# Changing a minibinder against an LpdD-like protein

The target was a bacterial LpdD-like chaperone-like domain-containing protein.

Target sequence: MKRFPIKISKGRFKIEGLVQEIGQDILVSIWGGTHPHIGAVGIAIPRPSLRNPKKWSATSSNFTFVGHKEDTLVKNISEKLAAQLKRNVVVTAGVHWDGMTSREIKTIRNLAQKISDQILKKILLPHR

Starting minibinder sequence: VSKEDAERVSRIINIIANAAYSLVLIAIQQYGEDSPETKRVQRAVARLIAALDRISRKVRGDSDV

Here is the predicted structure of the unmutated complex.
């Protein structure tokens, strides 16, 4: 499977995306809200943990156009996918809804885990 | 279930899910992506992930029971 869409929602927050496998590398684009855009980019490389070389983690770099909230989203998704799949991952995200509360911002961060799980299922468990 | 117990269950579920996905990756590396052995592991892991999702929903909300 080289390309597939993703969709996830929680309450009023609908997030869509596209996942592309480019050789061994993974490119993820995520968007949602009234004004879809690209607000942040996260880039992650898998790495064995220095403390426990049998465990895998990831090193990431992030650039943000819109602030910490989208930065956290791309960081969490890119790092999770890179560590779990042992592949290089690039994630872009642009999500904006007017009048977001601190609670709703936390909801968006929790969606990062759910987005990562959906992607892992589709890559690793394509047949069920 | 207390909020602390629910958080502890969620951490355990994440550990189990991550390990199960690692087993799939190991099967792909050892047997190939399209092998019967890999497909067998994928089906078993899919069932485990579905069960973990049910437990997670129950711990977060009783309406799912």
């Amino acid at each position: 499977m080289k390309r597939f869409p993703i969709k996830i929602s929680k309450g009023r927050f609908k997030i869509e995306g596209l996942v592309q496998e480019i050789g061994q590398d993974i490119l993820v684009s995520i968007w949602g809200g009234t004004h879809p855009h690209i607000g942040a980019v996260g880039i992650a490389i898998p790495r064995p943990s220095l403390r426990n070389p049998k465990k895998w983690s990831a090193t990431s770099s992030n650039f943000t156009f819109v602030g910490h909230k989208e930065d956290t989203l791309v960081k969490n998704i890119s790092e999770k996918l890179a560590a779990q799949l042992k592949r290089n991952v690039v994630v872009t995200a642009g999500v904006h809804w007017d009048g977001m509360t601190s609670r709703e911002i936390k909801t968006i961060r929790n969606l990062a885990q759910k987005i990562s799980d959906q992607i892992l299922k589709k890559i690793l468990l394509p047949h069920r | 279930v207390s909020k602390e117990d629910a958080e502890r269950v969620s951490r355990i579920i994440n550990i189990i899910a991550n390990a199960a996905y690692s087993l799939v990756l190991i099967a792909i590396q050892q047997y190939g992506e399209d092998s019967p052995e890999t497909k067998r592991v994928q089906r078993a892991v899919a069932r485990l992930i579905a069960a973990l999702d049910r437990i997670s929903r129950k711990v977060r909300g009783d309406s799912d029971v």

All structures and effects on binding described here were computed, and none was measured in an experiment.

The first variant added D53K to the starting binder and was predicted to make binding weaker. Asp53, on the binder's second helix, had formed a salt bridge with the target's Lys121. A lysine put a positive charge beside that same positive residue, and trading attraction for repulsion was the likely cause of the loss. The starting design remained the parent, the best design so far and the one on which the next variant was built.

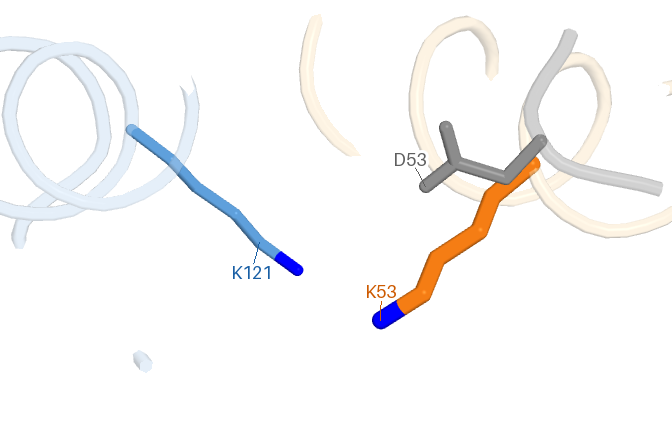
D53K beside the target's Lys121, with the old side chain in gray, the new one in orange and the target residue in blue. Dashes in these pictures mark polar contacts in a single prediction; some don't hold up in repeat predictions, and the text doesn't count them.

For Y21F and I49F together, the predicted verdict on binding was strongly unfavorable. Tyr21, on the binder's first helix, had rested against the target's Gln84, Leu120, Leu124 and Leu125, while Ile49 on the second helix only grazed target Lys121 and Leu125. The variant could not be placed reliably on the target, so there were no new contacts to read. Losing the tyrosine hydroxyl may have mattered, or a rigid ring at position 49 may have crowded the interface. Neither change was kept.

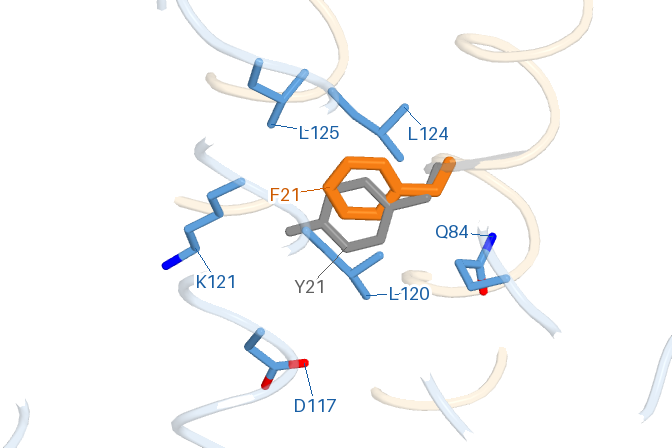
Y21F laid onto the parent's pose, with target residues Gln84, Asp117, Leu120, Lys121, Leu124 and Leu125.

As a result of N14D, computed affinity was essentially neither gained nor lost. Asn14 on the first helix had only brushed the target's Gln113, and the aspartate found no lasting partner, so there seemed to be little at stake. Elsewhere, binder Arg60 no longer sat near the similarly charged target Lys114, with no evident benefit. The parent stayed the same.

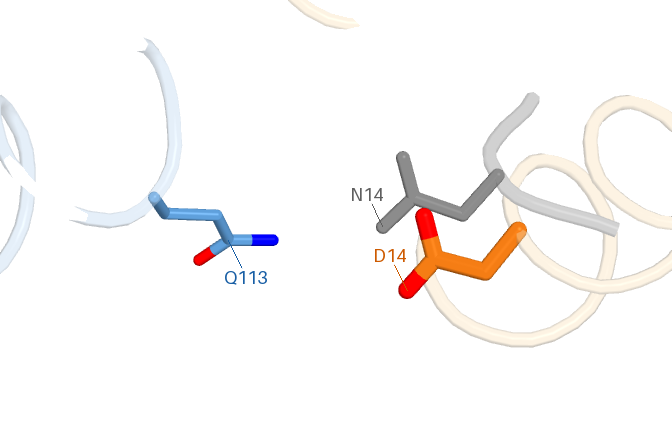
N14D shown with the target's Gln113.

Adding N14D, N18D, Y21I and L25I, all on the first helix, was expected to make binding much weaker. In the parent, Asn18 made a backbone hydrogen bond with target Gln84, Leu25 leaned on target Leu85, and Tyr21 covered the target's patch of leucines. No dependable arrangement of the complex emerged for the variant. Isoleucine cannot cover as much surface as a tyrosine ring, which made Y21I a reasonable suspect, but only the neutral N14D had been tried alone. The set was discarded.

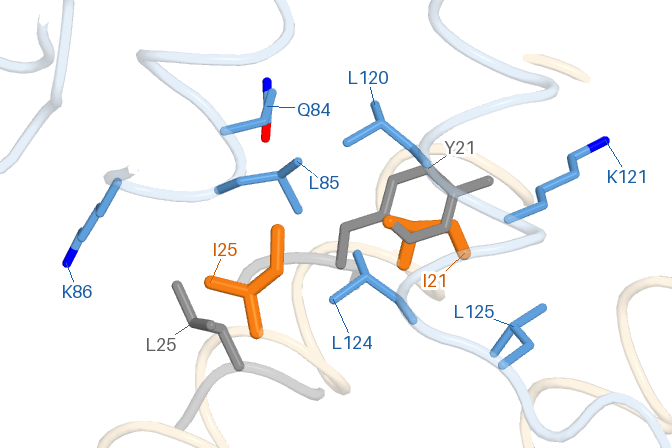
Y21I and L25I among target residues Gln84, Leu85, Lys86, Leu120, Lys121, Leu124 and Leu125.

Looking at Y21R alone, the modelled verdict was strongly unfavorable. The aromatic ring that had lain against target Leu120, Leu124 and Leu125 gave way to a flexible, charged side chain, and the binder no longer settled into a clear position. Burying a charge against leucines is costly, and the target's nearby Lys121 probably made a positive one even less welcome. This single change pointed to Tyr21 as an anchor, and the parent kept it.

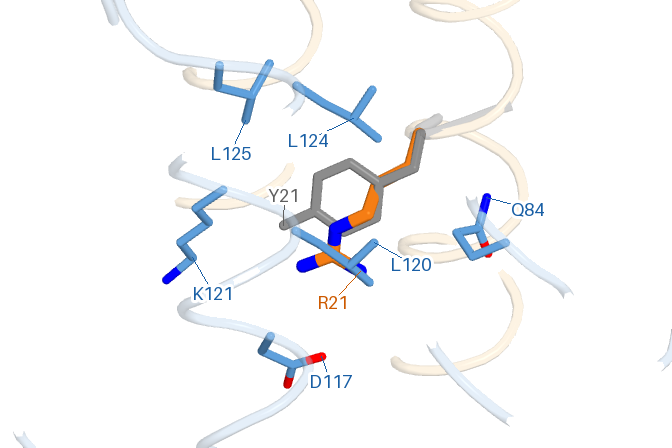
Y21R superimposed on the parent's pose, with target residues Gln84, Asp117, Leu120, Lys121, Leu124 and Leu125.

With L25V, predicted affinity toward the target was gained. Leu25 on the first helix had touched target Leu85, whereas the shorter valine nestled against target Leu124. On the second helix, binder Ala46 also came into contact with target Leu125. A smaller hydrophobic side chain may have let both helices sit more snugly on the leucine patch. This variant became the parent.

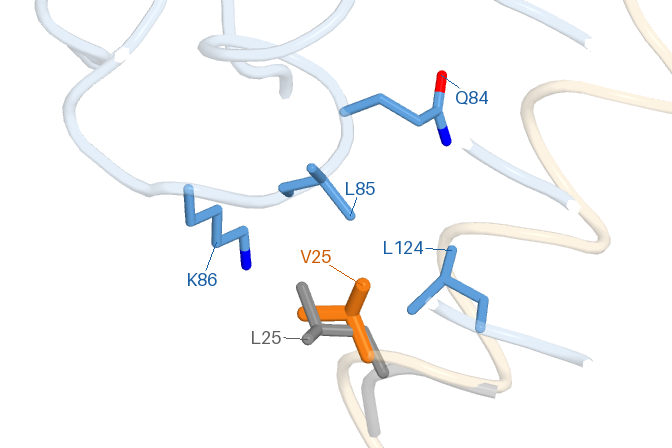
L25V with the target's Gln84, Leu85, Lys86 and Leu124.

Introducing N18P, S22F, V45I and R60H was predicted to make binding far weaker. In the parent, Asn18 hydrogen bonded with target Lys80 and Gln84, Ser22 also bonded to Gln84, Val45 lay against target Leu125, and Arg60 sat near target Lys114. The variant had no trustworthy placement. Proline tends to disrupt a helix, and phenylalanine is bulky and cannot make serine's hydrogen bond, but no single change could be blamed. None was carried forward.

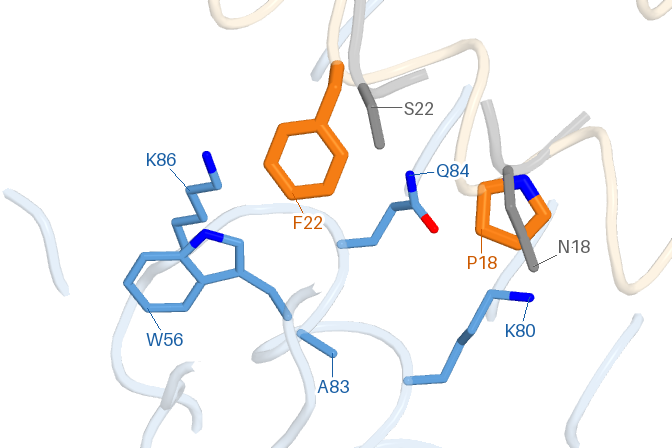
S22F and N18P laid onto the parent's pose, near target residues Trp56, Lys80, Ala83, Gln84 and Lys86.

For the combination of N18Q, Q29Y, I49T and V65L, the computed verdict was strongly unfavorable. Leu65, at the binder's tail, gained contacts with target Ile8, Ser9, Lys10, Leu111 and Lys114. However, Gln18 held target Gln84 without the bond to Lys80, Tyr29 found no steady partner, and Thr49 only skimmed the target's Lys121, where isoleucine had fitted closely. Binder Tyr21 gained a hydrogen bond to target Asp117, but both it and Ala46 lost target Leu125, and binder Asp53 came near the like charge of Asp117. The new contacts apparently could not make up for a disturbed central interface, and the parent was retained.

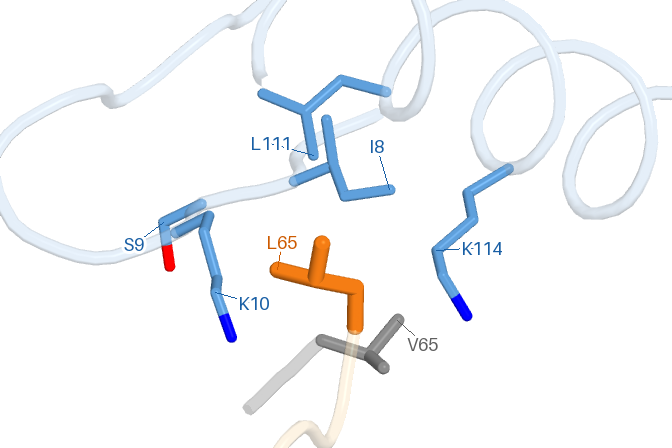
V65L with target residues Ile8, Ser9, Lys10, Leu111 and Lys114.

As a result of Q42E, a great deal of predicted affinity was lost. Gln42 on the second helix had hydrogen bonded to the backbone of target Leu124 and rested on Leu125. With glutamate, the binder's position became uncertain. The two side chains have nearly the same shape, but glutamine can donate a hydrogen bond to a backbone carbonyl and charged glutamate cannot, which probably explained the drop. Gln42 stayed.

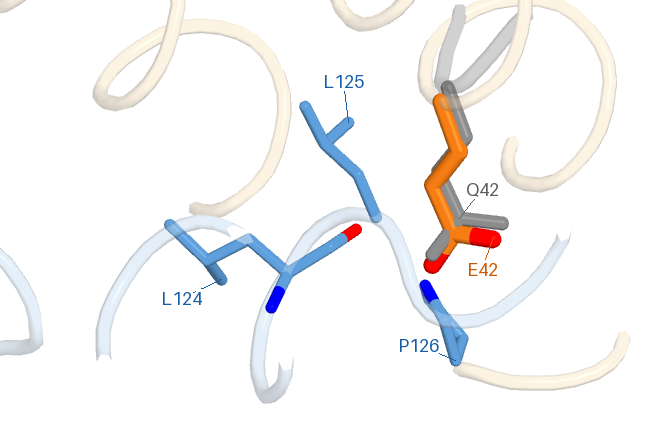
Q42E overlaid on the parent's pose, beside the target's Leu124, Leu125 and Pro126.

Adding Q29F and V65S was expected to weaken binding. Gln29 on the first helix had lightly touched target Lys86, and Val65 in the tail had lightly touched target Ser9. Neither replacement made a steady contact, and binder Ala46 lost its hold on target Leu125. These small differences did not reveal which change was responsible, and both were dropped.

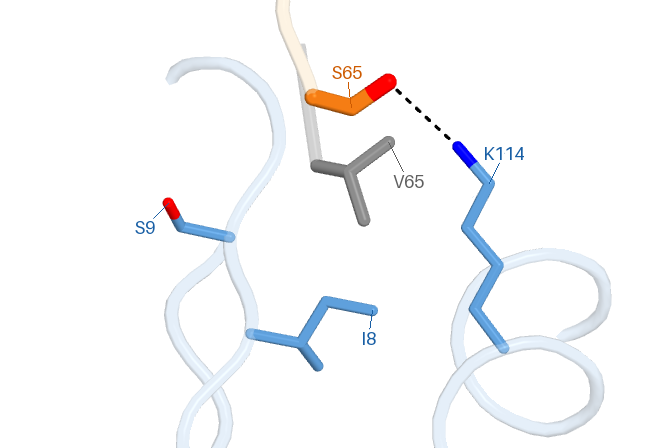
V65S with the target's Ile8, Ser9 and Lys114.

Looking at S22L, V25Y, A46D and V65S, the predicted verdict was heavily unfavorable. No reliable complex was obtained, leaving only the parent's contacts as a guide. Leucine removed the Ser22 hydroxyl that had bonded to target Gln84, tyrosine put a large ring where Val25 had fitted against target Leu124, and aspartate brought a charge to where Ala46 met target Leu125. Any of these could have hurt, as could the tail change. The parent was unchanged.

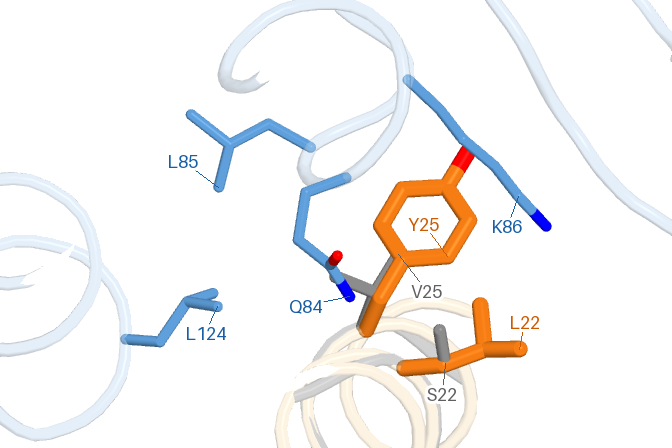
V25Y and S22L laid onto the parent's pose, with target residues Gln84, Leu85, Lys86 and Leu124.

With I28M, modelled affinity stayed about where it was. Ile28 on the first helix had scarcely reached target Leu124, and the longer methionine made fuller contact with it. That leucine already had close binder neighbors such as Val25, so further covering may have added little. The change was not kept.

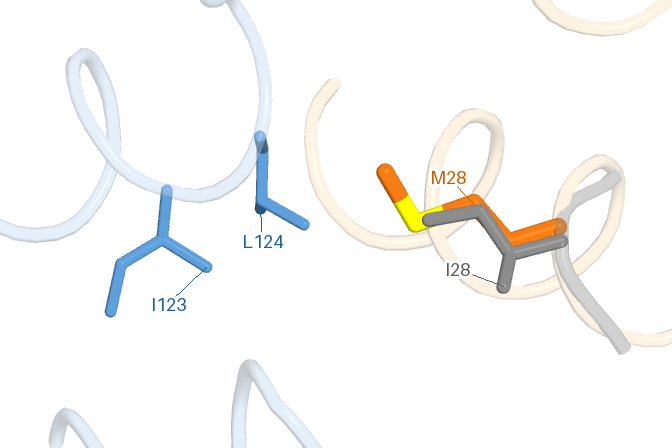
I28M next to the target's Ile123 and Leu124.

Adding Q29E and A50D was predicted to make binding tighter. On the first helix, Glu29 turned a glancing contact with target Lys86 into a salt bridge. On the second, Asp50 formed a salt bridge with target Arg128, where alanine had had no steady partner. Binder Asp64 also paired with target Lys114, while Tyr21 lost its contact with target Gln84. Acidic side chains appeared to suit the positive residues around the leucine patch, although the two changes were not separated. This variant, which still carried L25V, became the parent.

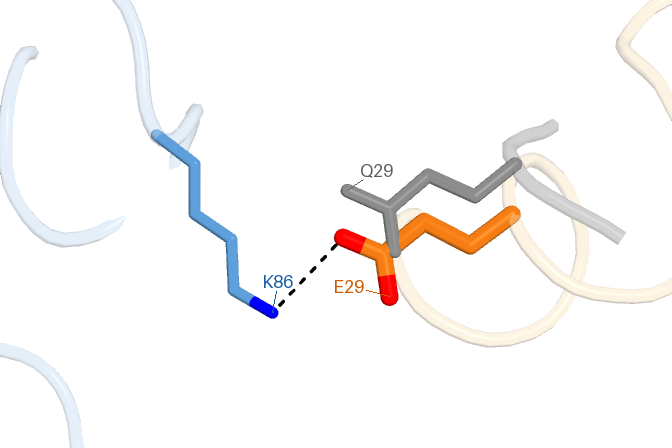
Q29E beside the target's Lys86.

For E7R with D50N, the computed verdict on binding was neutral. Position 7 on the first helix had no steady target contact as either glutamate or arginine, and Asn50 gave up the salt bridge to target Arg128. That bridge may therefore have contributed little, hinting that Glu29 mattered more in the previous gain, though an offsetting effect of E7R could not be excluded. The parent kept Glu7 and Asp50.

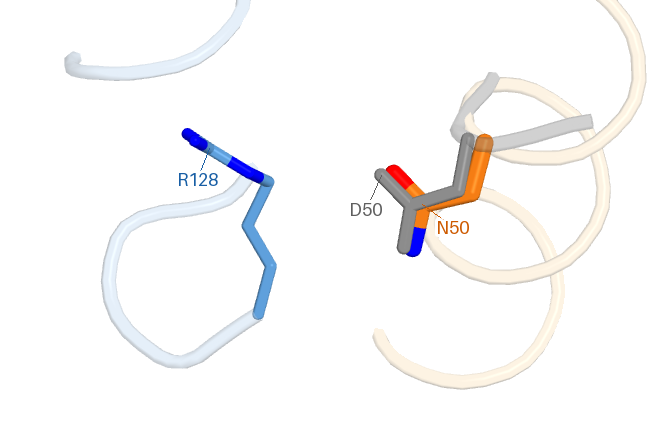
D50N beside the target's Arg128.

As a result of I26A, A46G, D53E and R60E, predicted affinity was gained. On the second helix, Glu60 formed a salt bridge with target Lys114, where the parent's arginine had made no steady contact. Glu53 preserved the bridge to target Lys121, which binder Asp50 now reached as well. Gly46 only grazed target Leu125 and Arg128, whereas alanine had sat against Arg128, and position 26 on the first helix had no regular partner before or after. In the tail, Asp62 and Asp64 lost their bridges to target Lys10 and Lys114. Better charge matching along the second helix was a plausible explanation, but no change was isolated. All four passed into the new parent.

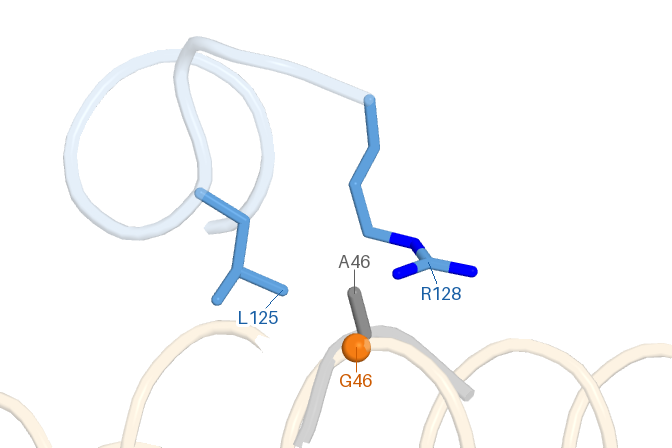
A46G with the target's Leu125 and Arg128.

Adding N18D was expected to make binding little different. Asn18 on the first helix had lain against target Gln84 and made a backbone hydrogen bond with it. Aspartate stayed against Gln84 but exchanged that bond for a salt bridge with target Lys80, apparently an even trade. This also suggested that N18D alone had not caused the large loss in the earlier combination containing it, although the parent had since changed. Asn18 was retained.

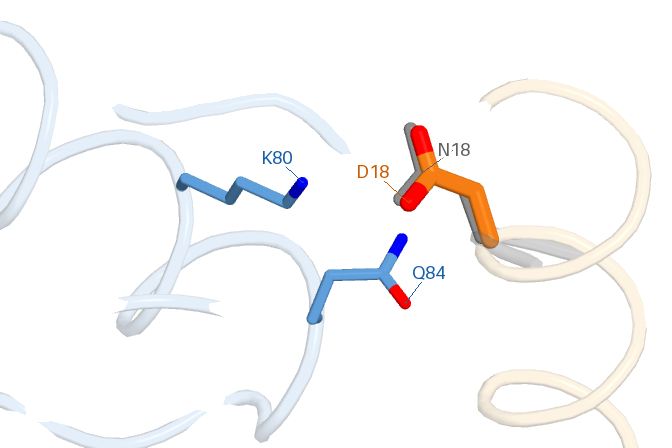
N18D with the target's Lys80 and Gln84.

The best design overall carried L25V, I26A, Q29E, A46G, A50D, D53E and R60E. It was predicted to bind far better than the starting binder, and its interface was modelled with confidence.

Final sequence: VSKEDAERVSRIINIIANAAYSLVVAAIEQYGEDSPETKRVQRAVGRLIDALERISRKVEGDSDV

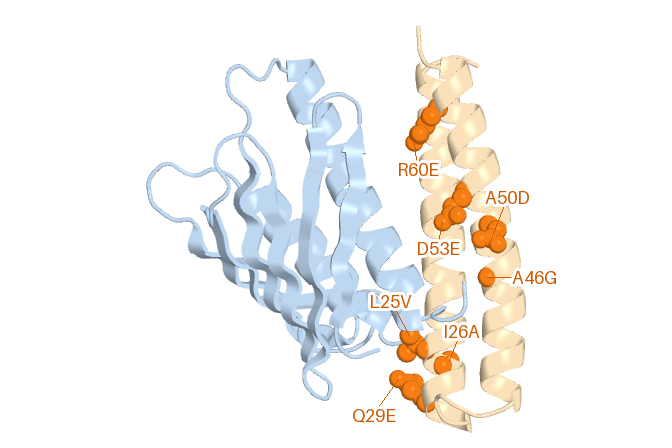
The whole final complex, with the target in pale blue, the binder in pale orange and the side chains that differ from the start as orange spheres.

Taken together, the predictions favored a closely fitted hydrophobic center over the target's Leu120, Leu124 and Leu125. The binder supplied it with Tyr21, supported by Val24, Val25, Val45 and Ile49. Valine did better than leucine at position 25, while extra reach at position 28 brought no clear benefit. Beside this center, position 42 favored glutamine, which could donate a hydrogen bond to the backbone of target Leu124, and position 18 accepted either asparagine or aspartate against target Gln84.

Around the edge, the predictions favored acidic binder residues facing the target's positive ones: Glu29 toward Lys86, Glu53 toward Lys121, Glu60 toward Lys114, and the possibly dispensable Asp50 toward Lys121 and Arg128. These arrived in groups, so their individual worth remained uncertain. The clearest things to avoid were arginine at position 21, glutamate at 42 and lysine at 53. Combinations that put proline in the first helix or aromatic rings at positions 22, 25, 29 or 49 also fared poorly, and new contacts at the tail were no substitute for a well-seated center.